Sequence changes in a minibinder against CorC

The target is the magnesium and cobalt efflux protein CorC from Duncaniella, possibly a single domain of it.

Target sequence: MIRAAYFVPQTKRIDDLLEEFRTQKIHMAIVVDEYGGTSGLVTMEDILEEIVGDISDEYDDELPFYTVESDGSYIFEGKTQLEDFIKITQLPAKDFEKMSEEVDTLAGLLLELKGDFPKRKESFIYKKHTFQAEDLSKKRITKVRYIPPKVKSEE

Starting binder sequence: SARRRLRRALRDFMAVLARFAGRSVNVNDPREVLDFNLRGFDYNNPEFRRQFFDAWDELLDAYIEFREDKERRRRQQ

Structure prediction before any mutation:
Amino acid sequence: MIRAAYFVPQTKRIDDLLEEFRTQKIHMAIVVDEYGGTSGLVTMEDILEEIVGDISDEYDDELPFYTVESDGSYIFEGKTQLEDFIKITQLPAKDFEKMSEEVDTLAGLLLELKGDFPKRKESFIYKKHTFQAEDLSKKRITKVRYIPPKVKSEE
Amino acid sequence: SARRRLRRALRDFMAVLARFAGRSVNVNDPREVLDFNLRGFDYNNPEFRRQFFDAWDELLDAYIEFREDKERRRRQQ
């Protein structure tokens, strides 16, 4: 569903635009120049630049670290809590109910599935979910890859 | 916290961009969001539109809350 467009002149200050987003509950503005041209996505880019600047001023380690790969795979640290993994990936929590009683982390999940230390890049399937021991140190699984099913929602 | 909500919202937004752009992103480096060309996405793809604007809406809400919290703390100093 397309939300209502909000038009602003290109000279509008970003602070004023943010206040209008707050008071009008809008999330997109179309910037018009003196000739009627549009560049609404330029406004989003200005907001993103402000957000990046403000976040970079302070560091916060409390959130789980992960990366998203070009093929849609996730790479998590092995110590990532299973509960956080489920929230981040939006997977059905019921799929992990029993496993959650046995393990706390993604590394623990792989150890439980294999019963031994895995080989680097070894793959595991649990209830149609594919995991991989992405990186290892001497005695720890340091990174776990989650490979979502390809773009077939029915399988 | 407002900062935690903002960081999570940005990471979720970056994940949507990476998925539909077919490229990797380090979600712990916020500057990487600026490497995406927002004009290069297919806004006629309904799955993209839904995920993009859902993530954008939350990012905006989180940022507005963050700015309010930051201003409140600045005035207390």
């Amino acid at each position: 569903m397309i939300r209502a467009a909000y038009f602003v002149p290109q000279t509008k200050r970003i602070d004023d635009l943010l206040e209008e987003f707050r008071t009008q509950k809008i999330h997109m503005a179309i910037v018009v120049d003196e000739y009627g041209g549009t560049s609404g996505l330029v406004t989003m880019e200005d907001i993103l630049e402000e957000i990046v600047g403000d976040i970079s001023d302070e560091y916060d380690d409390e959130l789980p670290f992960y990366t998203v790969e070009s093929d849609g795979s996730y790479i998590f640290e092995g110590k990532t809590q299973l509960e956080d993994f489920i929230k981040i990936t939006q997977l059905p929590a019921k799929d992990f109910e029993k496993m959650s009683e046995e393990v706390d982390t993604l590394a623990g999940l792989l150890l439980e599935l294999k019963g031994d230390f895995p080989k680097r890049k070894e793959s595991f399937i649990y209830k149609k979910h594919t995991f991989q021991a992405e990186d290892l140190s001497k005695k720890r699984i340091t990174k776990v890859r989650y490979i979502p099913p390809k773009v077939k929602s029915e399988e | 916290s407002a900062r935690r909500r903002l960081r999570r919202a940005l990471r979720d937004f970056m994940a949507v961009l990476a998925r539909f752009a077919g490229r990797s992103v380090n979600v712990n480096d916020p500057r990487e969001v600026l490497d995406f060309n927002l004009r290069g996405f297919d806004y006629n793809n309904p799955e993209f539109r839904r995920q993009f604007f859902d993530a954008w809406d939350e990012l905006l809400d989180a940022y507005i809350e963050f700015r309010e919290d930051k201003e409140r703390r600045r005035r207390q100093q």

All structures and binding outcomes here are computed predictions, with no measured affinities behind them.

1. The L59A/E68R variant is predicted to gain considerable affinity for the target. In the binder's third helix, Ala59 gives up leucine's contact with target Ile51, while position 68 trades a salt bridge to target Arg22 for one to Glu19. Binder Leu60 now packs against target Leu18 and Arg22, and binder Asp57 pairs with target Lys25. The helix may sit better, though neither change can be credited alone. This variant becomes the parent sequence.

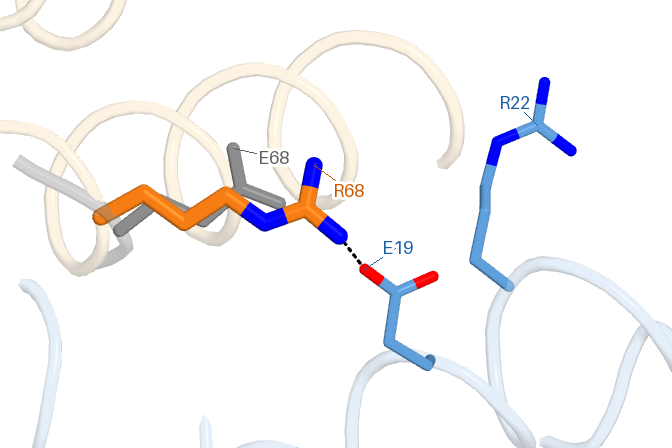
E68R beside target Glu19 and Arg22, with the old side chain gray, the new one orange and target residues blue. In every panel, a dashed line is a polar contact in that particular model; the text counts only contacts that most of the models share.

2. One would expect V27Y/D57E/R68E, compared with the parent sequence, to bind much more weakly. In a binder loop, Tyr27 extends valine's contact with target Tyr66 to Thr67 and Val68. However, binder Glu57 leaves target Lys25 for His27, binder Glu68 returns to target Arg22, and binder Leu60 loses its recently gained packing. Undoing that arrangement probably outweighs the added loop contact.

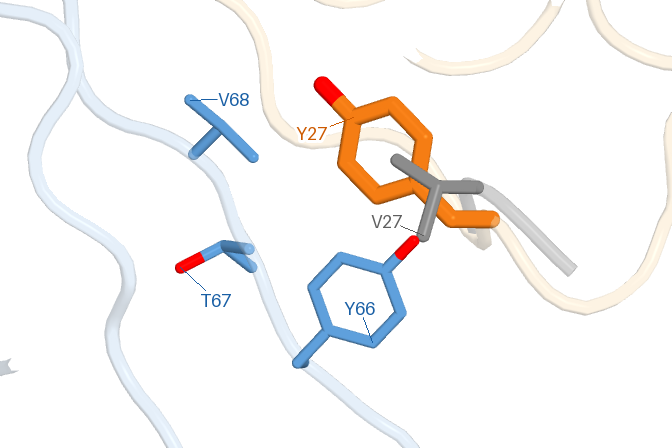
V27Y with target Tyr66, Thr67 and Val68.

3. For R3D/V25S/L60F, the predicted affinity declines sharply. In the binder's first helix, Asp3 reaches target Tyr59 but loses arginine's salt bridge to Glu58 and its backbone hydrogen bonds. Binder Ser25 makes no lasting contact, while Phe60 adds target Ile47 to leucine's partners. An acid facing an acidic loop, or excess bulk at position 60, could explain the loss.

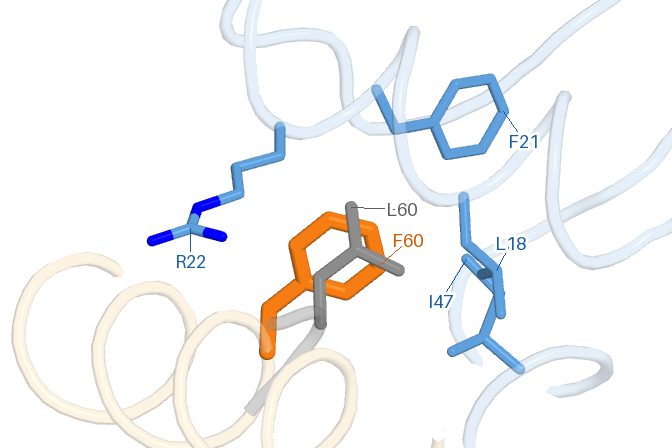
L60F among target Leu18, Phe21, Arg22 and Ile47.

4. The R3H/F13L/L60G variant is expected to lose affinity. Binder His3 rests on target Ile55 and Glu58 without a salt bridge, and binder Leu13 only grazes target Leu48, which phenylalanine covered. Lacking a side chain, binder Gly60 abandons the packing on target Leu18, Phe21 and Arg22. Reduced hydrophobic burial is a likely cause.

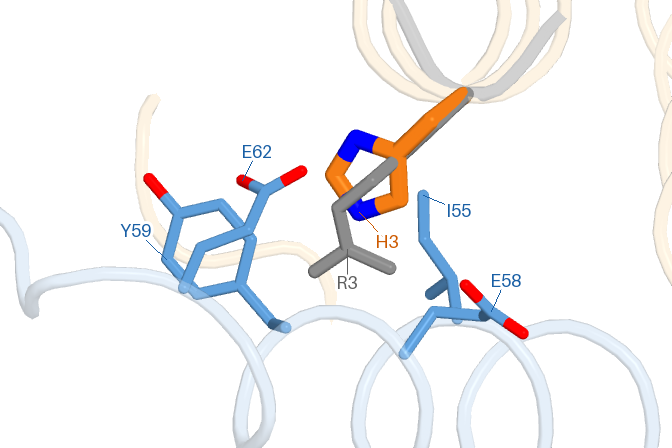
R3H with target Ile55, Glu58, Tyr59 and Glu62.

5. One would expect V27P/A59L/F66Y to bind about as tightly as the parent sequence, which is retained. Binder Pro27 moves from target Tyr66 to Val68, binder Leu59 recovers target Ile51, and binder Tyr66 adds a hydrogen bond to target Glu58. Losses at binder Arg3 and Lys70 may offset these gains. Restoring leucine at no evident cost hints that E68R mattered more in step 1.

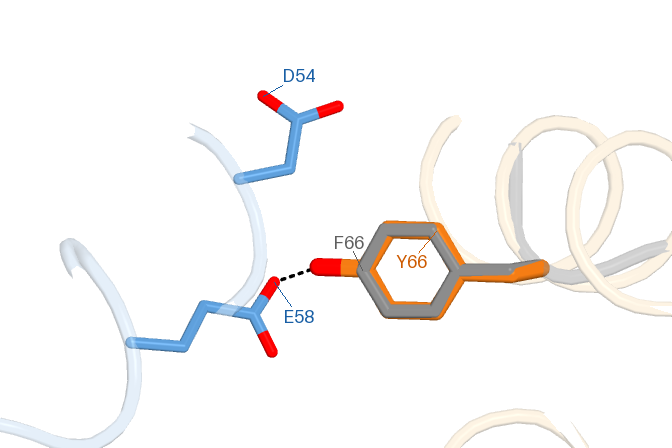
F66Y beside target Asp54 and Glu58.

6. For L10M/V27F/I64W, the computed affinity falls steeply, and no reliable pose emerges. In the parent sequence, binder Leu10 lies at the edge of a hydrophobic target helix, Val27 touches target Tyr66, and binder Ile64 fits against target Leu18, Glu19 and Arg22. Tryptophan may overfill that last site, but without a pose this is conjecture.

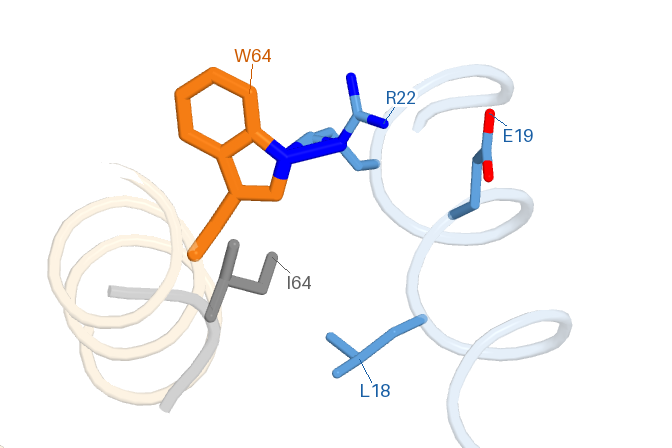
I64W with target Leu18, Glu19 and Arg22.

7. The L6V/R11F/F13W variant is predicted to lose affinity. All three changes lie in the binder's first helix. The shorter Val6 keeps target Ile55 but no longer reaches Ile51, binder Phe11 skims target Tyr66 as arginine did, and binder Trp13 still meets target Leu48. The larger rings apparently offer nothing to repay the lost packing.

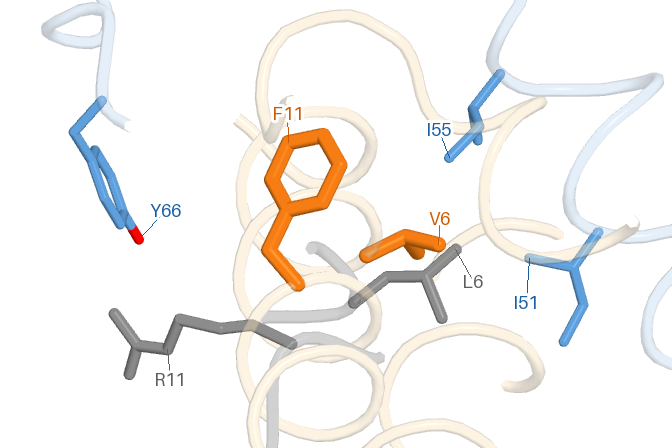
L6V and R11F near target Ile51, Ile55 and Tyr66.

8. One would expect L34Y/I64H to bind far more weakly, and its position on the target is uncertain. In the parent sequence, Leu34 of the binder's second helix covers target Leu48, Glu49 and Val52, while binder Ile64 lies on target Leu18 and its neighbours. Both changes put polar groups into packed sites, where shedding water may be costly.

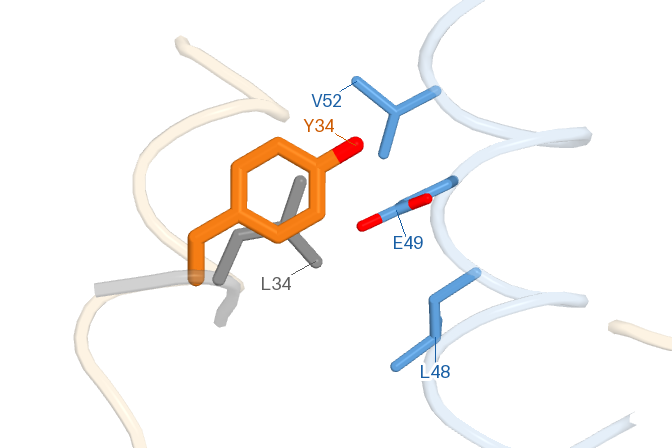
L34Y with target Leu48, Glu49 and Val52.

9. For F20Y/N26D/D57E, the modelled affinity declines greatly, and the pose shifts. Binder position 20 stays away from the target, and binder Glu57 preserves the salt bridge to target Lys25. Binder Asp26, however, loses asparagine's contact with target Phe65 and approaches Glu77. Repulsion between these acids may contribute, as may the longer side chain at position 57.

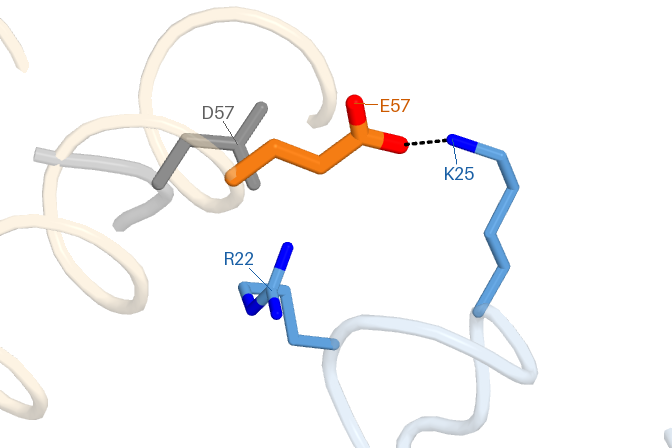
D57E beside target Arg22 and Lys25.

10. The L38Q/F66L/R68Q variant is expected to lose affinity. Binder Gln38, in a loop, touches target Glu45 as leucine did. Binder Leu66 loses the ring's packing on target Asp54, and neutral Gln68 forfeits the salt bridge to target Glu19. Both ends of this stretch of the binder's third helix thus lose a contact, plausibly loosening its hold.

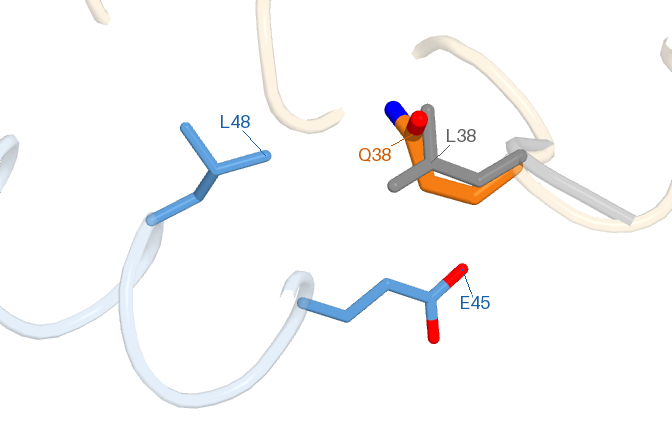
L38Q with target Glu45 and Leu48.

11. One would expect F53I/D57E to bind much less tightly than the parent sequence. Binder Ile53 moves from target His27 to Met28, and binder Glu57 exchanges target Lys25 for the target's Arg3. As in step 2, binder Leu60 slips from target Leu18 and Arg22 toward Ile47. Every D57E variant so far fares badly, suggesting that glutamate fits poorly, although it never appears alone.

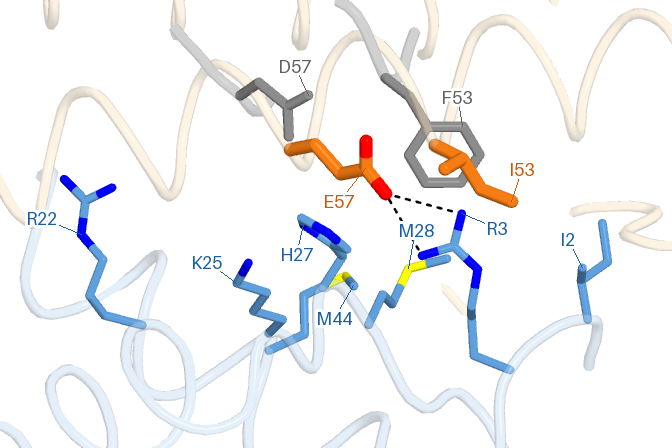
F53I and D57E with target Arg3, Arg22, Lys25, His27, Met28 and Met44.

12. For V25M/L34W/Y63F, the predicted affinity drops markedly, despite a backbone hydrogen bond between binder Met25 and target Val68. Binder Trp34 loses target Val52. Binder Phe63 keeps tyrosine's packing but, lacking the hydroxyl, cannot hydrogen-bond to target Asp54, which also loses its salt bridge with binder Lys70. Either the unpartnered acid or the uncovered valine could be responsible.

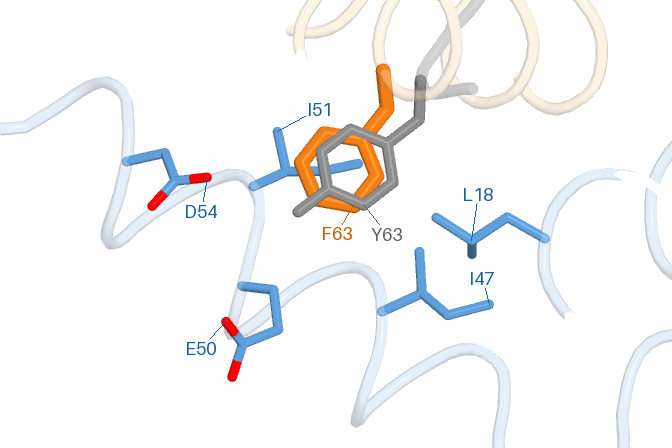
Y63F among target Leu18, Ile47, Glu50, Ile51 and Asp54.

13. The R7E/D57I/R73H variant is predicted to lose much of its affinity and yields no dependable pose. Previously, binder Arg7 packed on target Ile55 and Leu63, binder Asp57 paired with target Lys25, and binder Arg73 brushed target Glu58. Replacing arginines with an acid and a histidine probably suits this acidic region poorly, and isoleucine cannot form aspartate's salt bridge.

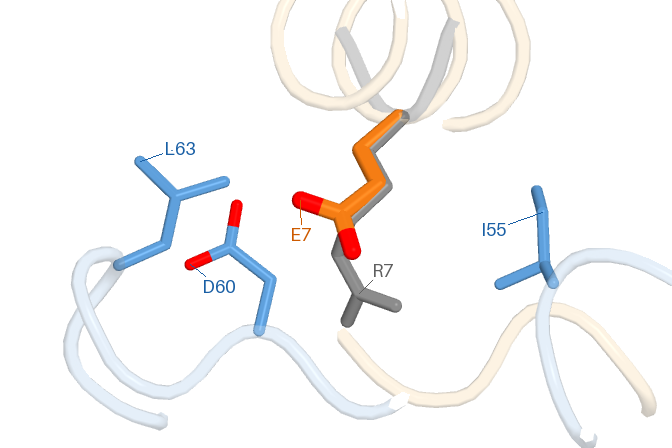
R7E near target Ile55, Asp60 and Leu63, with the variant laid onto the earlier pose.

14. One would expect L34F/D61G to bind about as tightly as the parent sequence, which stays in place. Binder Phe34 keeps leucine's contacts with target Leu48, Glu49 and Val52, so a nonpolar ring appears acceptable there. Binder Gly61 gives up a salt bridge to target Arg22, perhaps compensated by a new backbone hydrogen bond between binder Asp57 and that arginine.

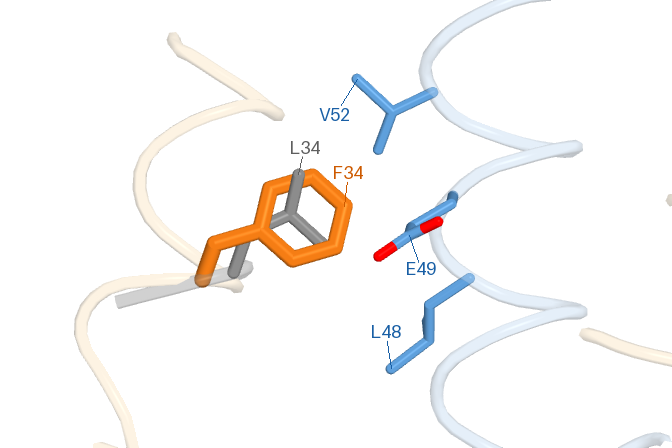
L34F against target Leu48, Glu49 and Val52.

15. For R3S/R4H/K70E, the computed affinity holds steady, and the parent sequence is kept. Binder positions 3, 4 and 70 lose their salt bridges to target Glu58, Glu62 and Asp54, respectively, and binder Glu70 even approaches target Glu58. Yet binder His4 hydrogen-bonds to target Asp60, and binder Arg7 takes over bonding to the backbone of target Ile55 and Glu58. These exposed salt bridges seem replaceable.

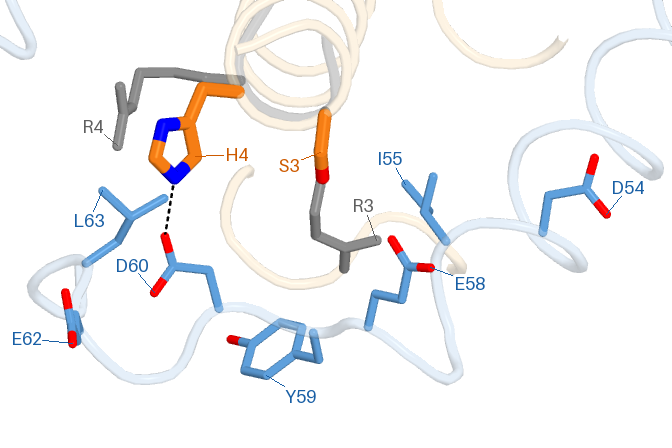
R3S and R4H beside target Asp54, Ile55, Glu58, Tyr59, Asp60 and Glu62.

16. The R23K/L34K/F66L variant is expected to lose affinity. Binder Lys23 sheds only a marginal contact with target Ser70. Binder Lys34, though, leaves the patch formed by target Leu48, Glu49 and Val52, and binder Leu66 again misses target Asp54. A charged side chain seems a poor substitute on this largely nonpolar patch, although F66L may share the blame.

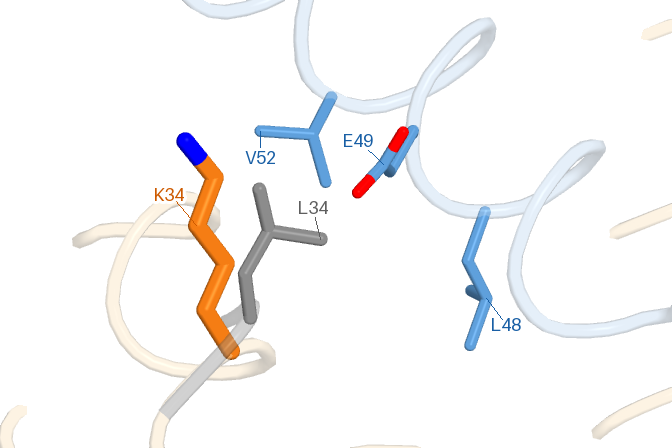
L34K with target Leu48, Glu49 and Val52.

17. One would expect F13Y/I64T to bind far more weakly. Binder Tyr13 still packs on target Leu48, whereas the smaller, polar Thr64 keeps target Arg22 but loses Leu18 and Glu19. Binder Leu60 also leaves target Leu18. Uncovering that leucine is a plausible cause, though burying the new tyrosine hydroxyl could also be costly.

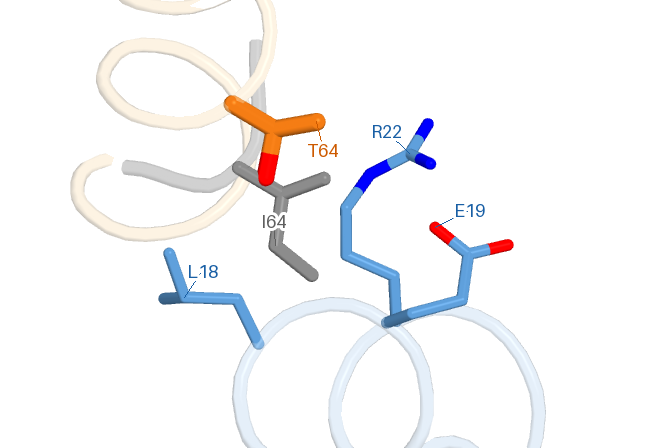
I64T beside target Leu18, Glu19 and Arg22.

18. For D12E/Q51R/F53W, the predicted affinity improves. Binder positions 12 and 51 make no stable target contact before or after. Binder Trp53 spans target Lys25, His27 and Met44, where phenylalanine met only His27. Binder Tyr43 also gains target His27, while binder Asp57 switches from target Lys25 to Arg22. The broader ring is the likeliest contributor, though it is not tested alone. This variant becomes the parent sequence.

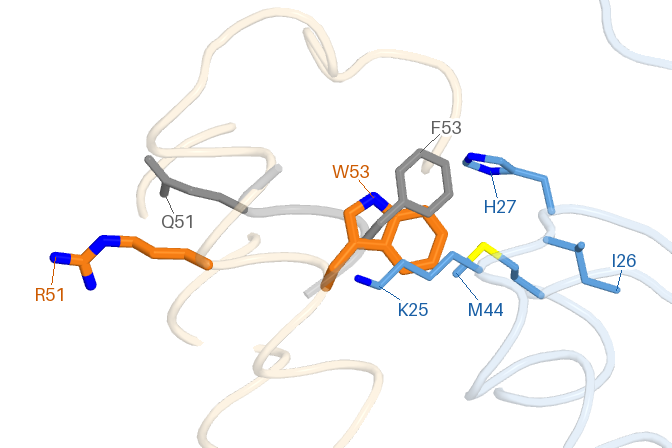
F53W and Q51R with target Lys25, Ile26, His27 and Met44.

19. The N26D/V27T/D57G variant is predicted to keep roughly the affinity of the new parent sequence, which is retained. Binder loop positions 26 and 27 stay clear of the target in both designs. Binder Gly57 loses the salt bridge to target Arg22 without evident penalty, so the earlier trouble at this position may reflect side-chain fit or accompanying changes more than a need for charge.

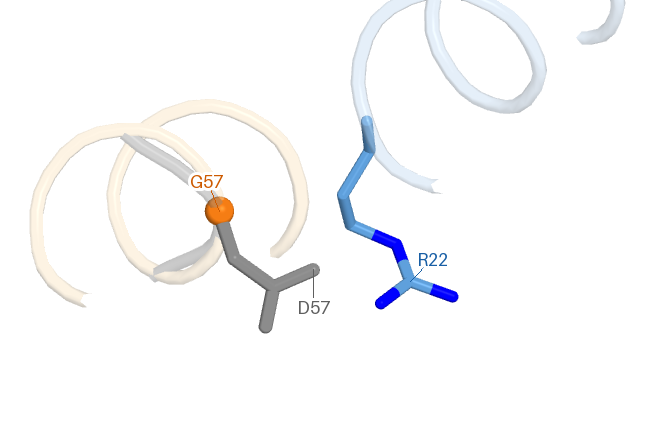
D57G beside target Arg22.

The best design is that of step 18, carrying D12E/Q51R/F53W/L59A/E68R. It has a confidently modelled interface and is predicted to bind far more tightly than the starting binder.

Final binder sequence: SARRRLRRALREFMAVLARFAGRSVNVNDPREVLDFNLRGFDYNNPEFRRRFWDAWDEALDAYIEFRRDKERRRRQQ

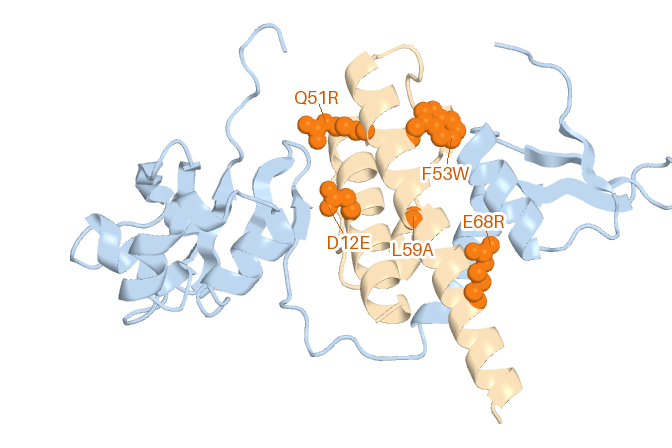
The final complex, with the target pale blue, the binder pale orange and side chains that differ from the start as orange spheres.

The predictions favor a binder that covers the target's hydrophobic helical face, from Met44 to Ile55, with Leu6, Phe13, Val33, Phe52, Trp56 and leucine or phenylalanine at position 34. Around target Leu18, Phe21 and Arg22, they favor the medium-sized aliphatic side chains of binder Leu60 and Ile64. Binder Trp53 suits the surface around target His27, while binder Tyr63 and an aromatic residue at position 66 suit target Asp54.

At the margins, the models favor binder arginines near the target's acidic Glu58 and Asp60, and at position 68, although that residue's salt bridge is not evident in the final model. Several peripheral salt bridges appear expendable. Because the changes come in groups, the cautions are inferences: avoid shrinking the main packing residues, making them polar, enlarging positions 60 and 64, removing the Tyr63 hydroxyl, or placing acids at binder positions 3 and 7 or glutamate at 57.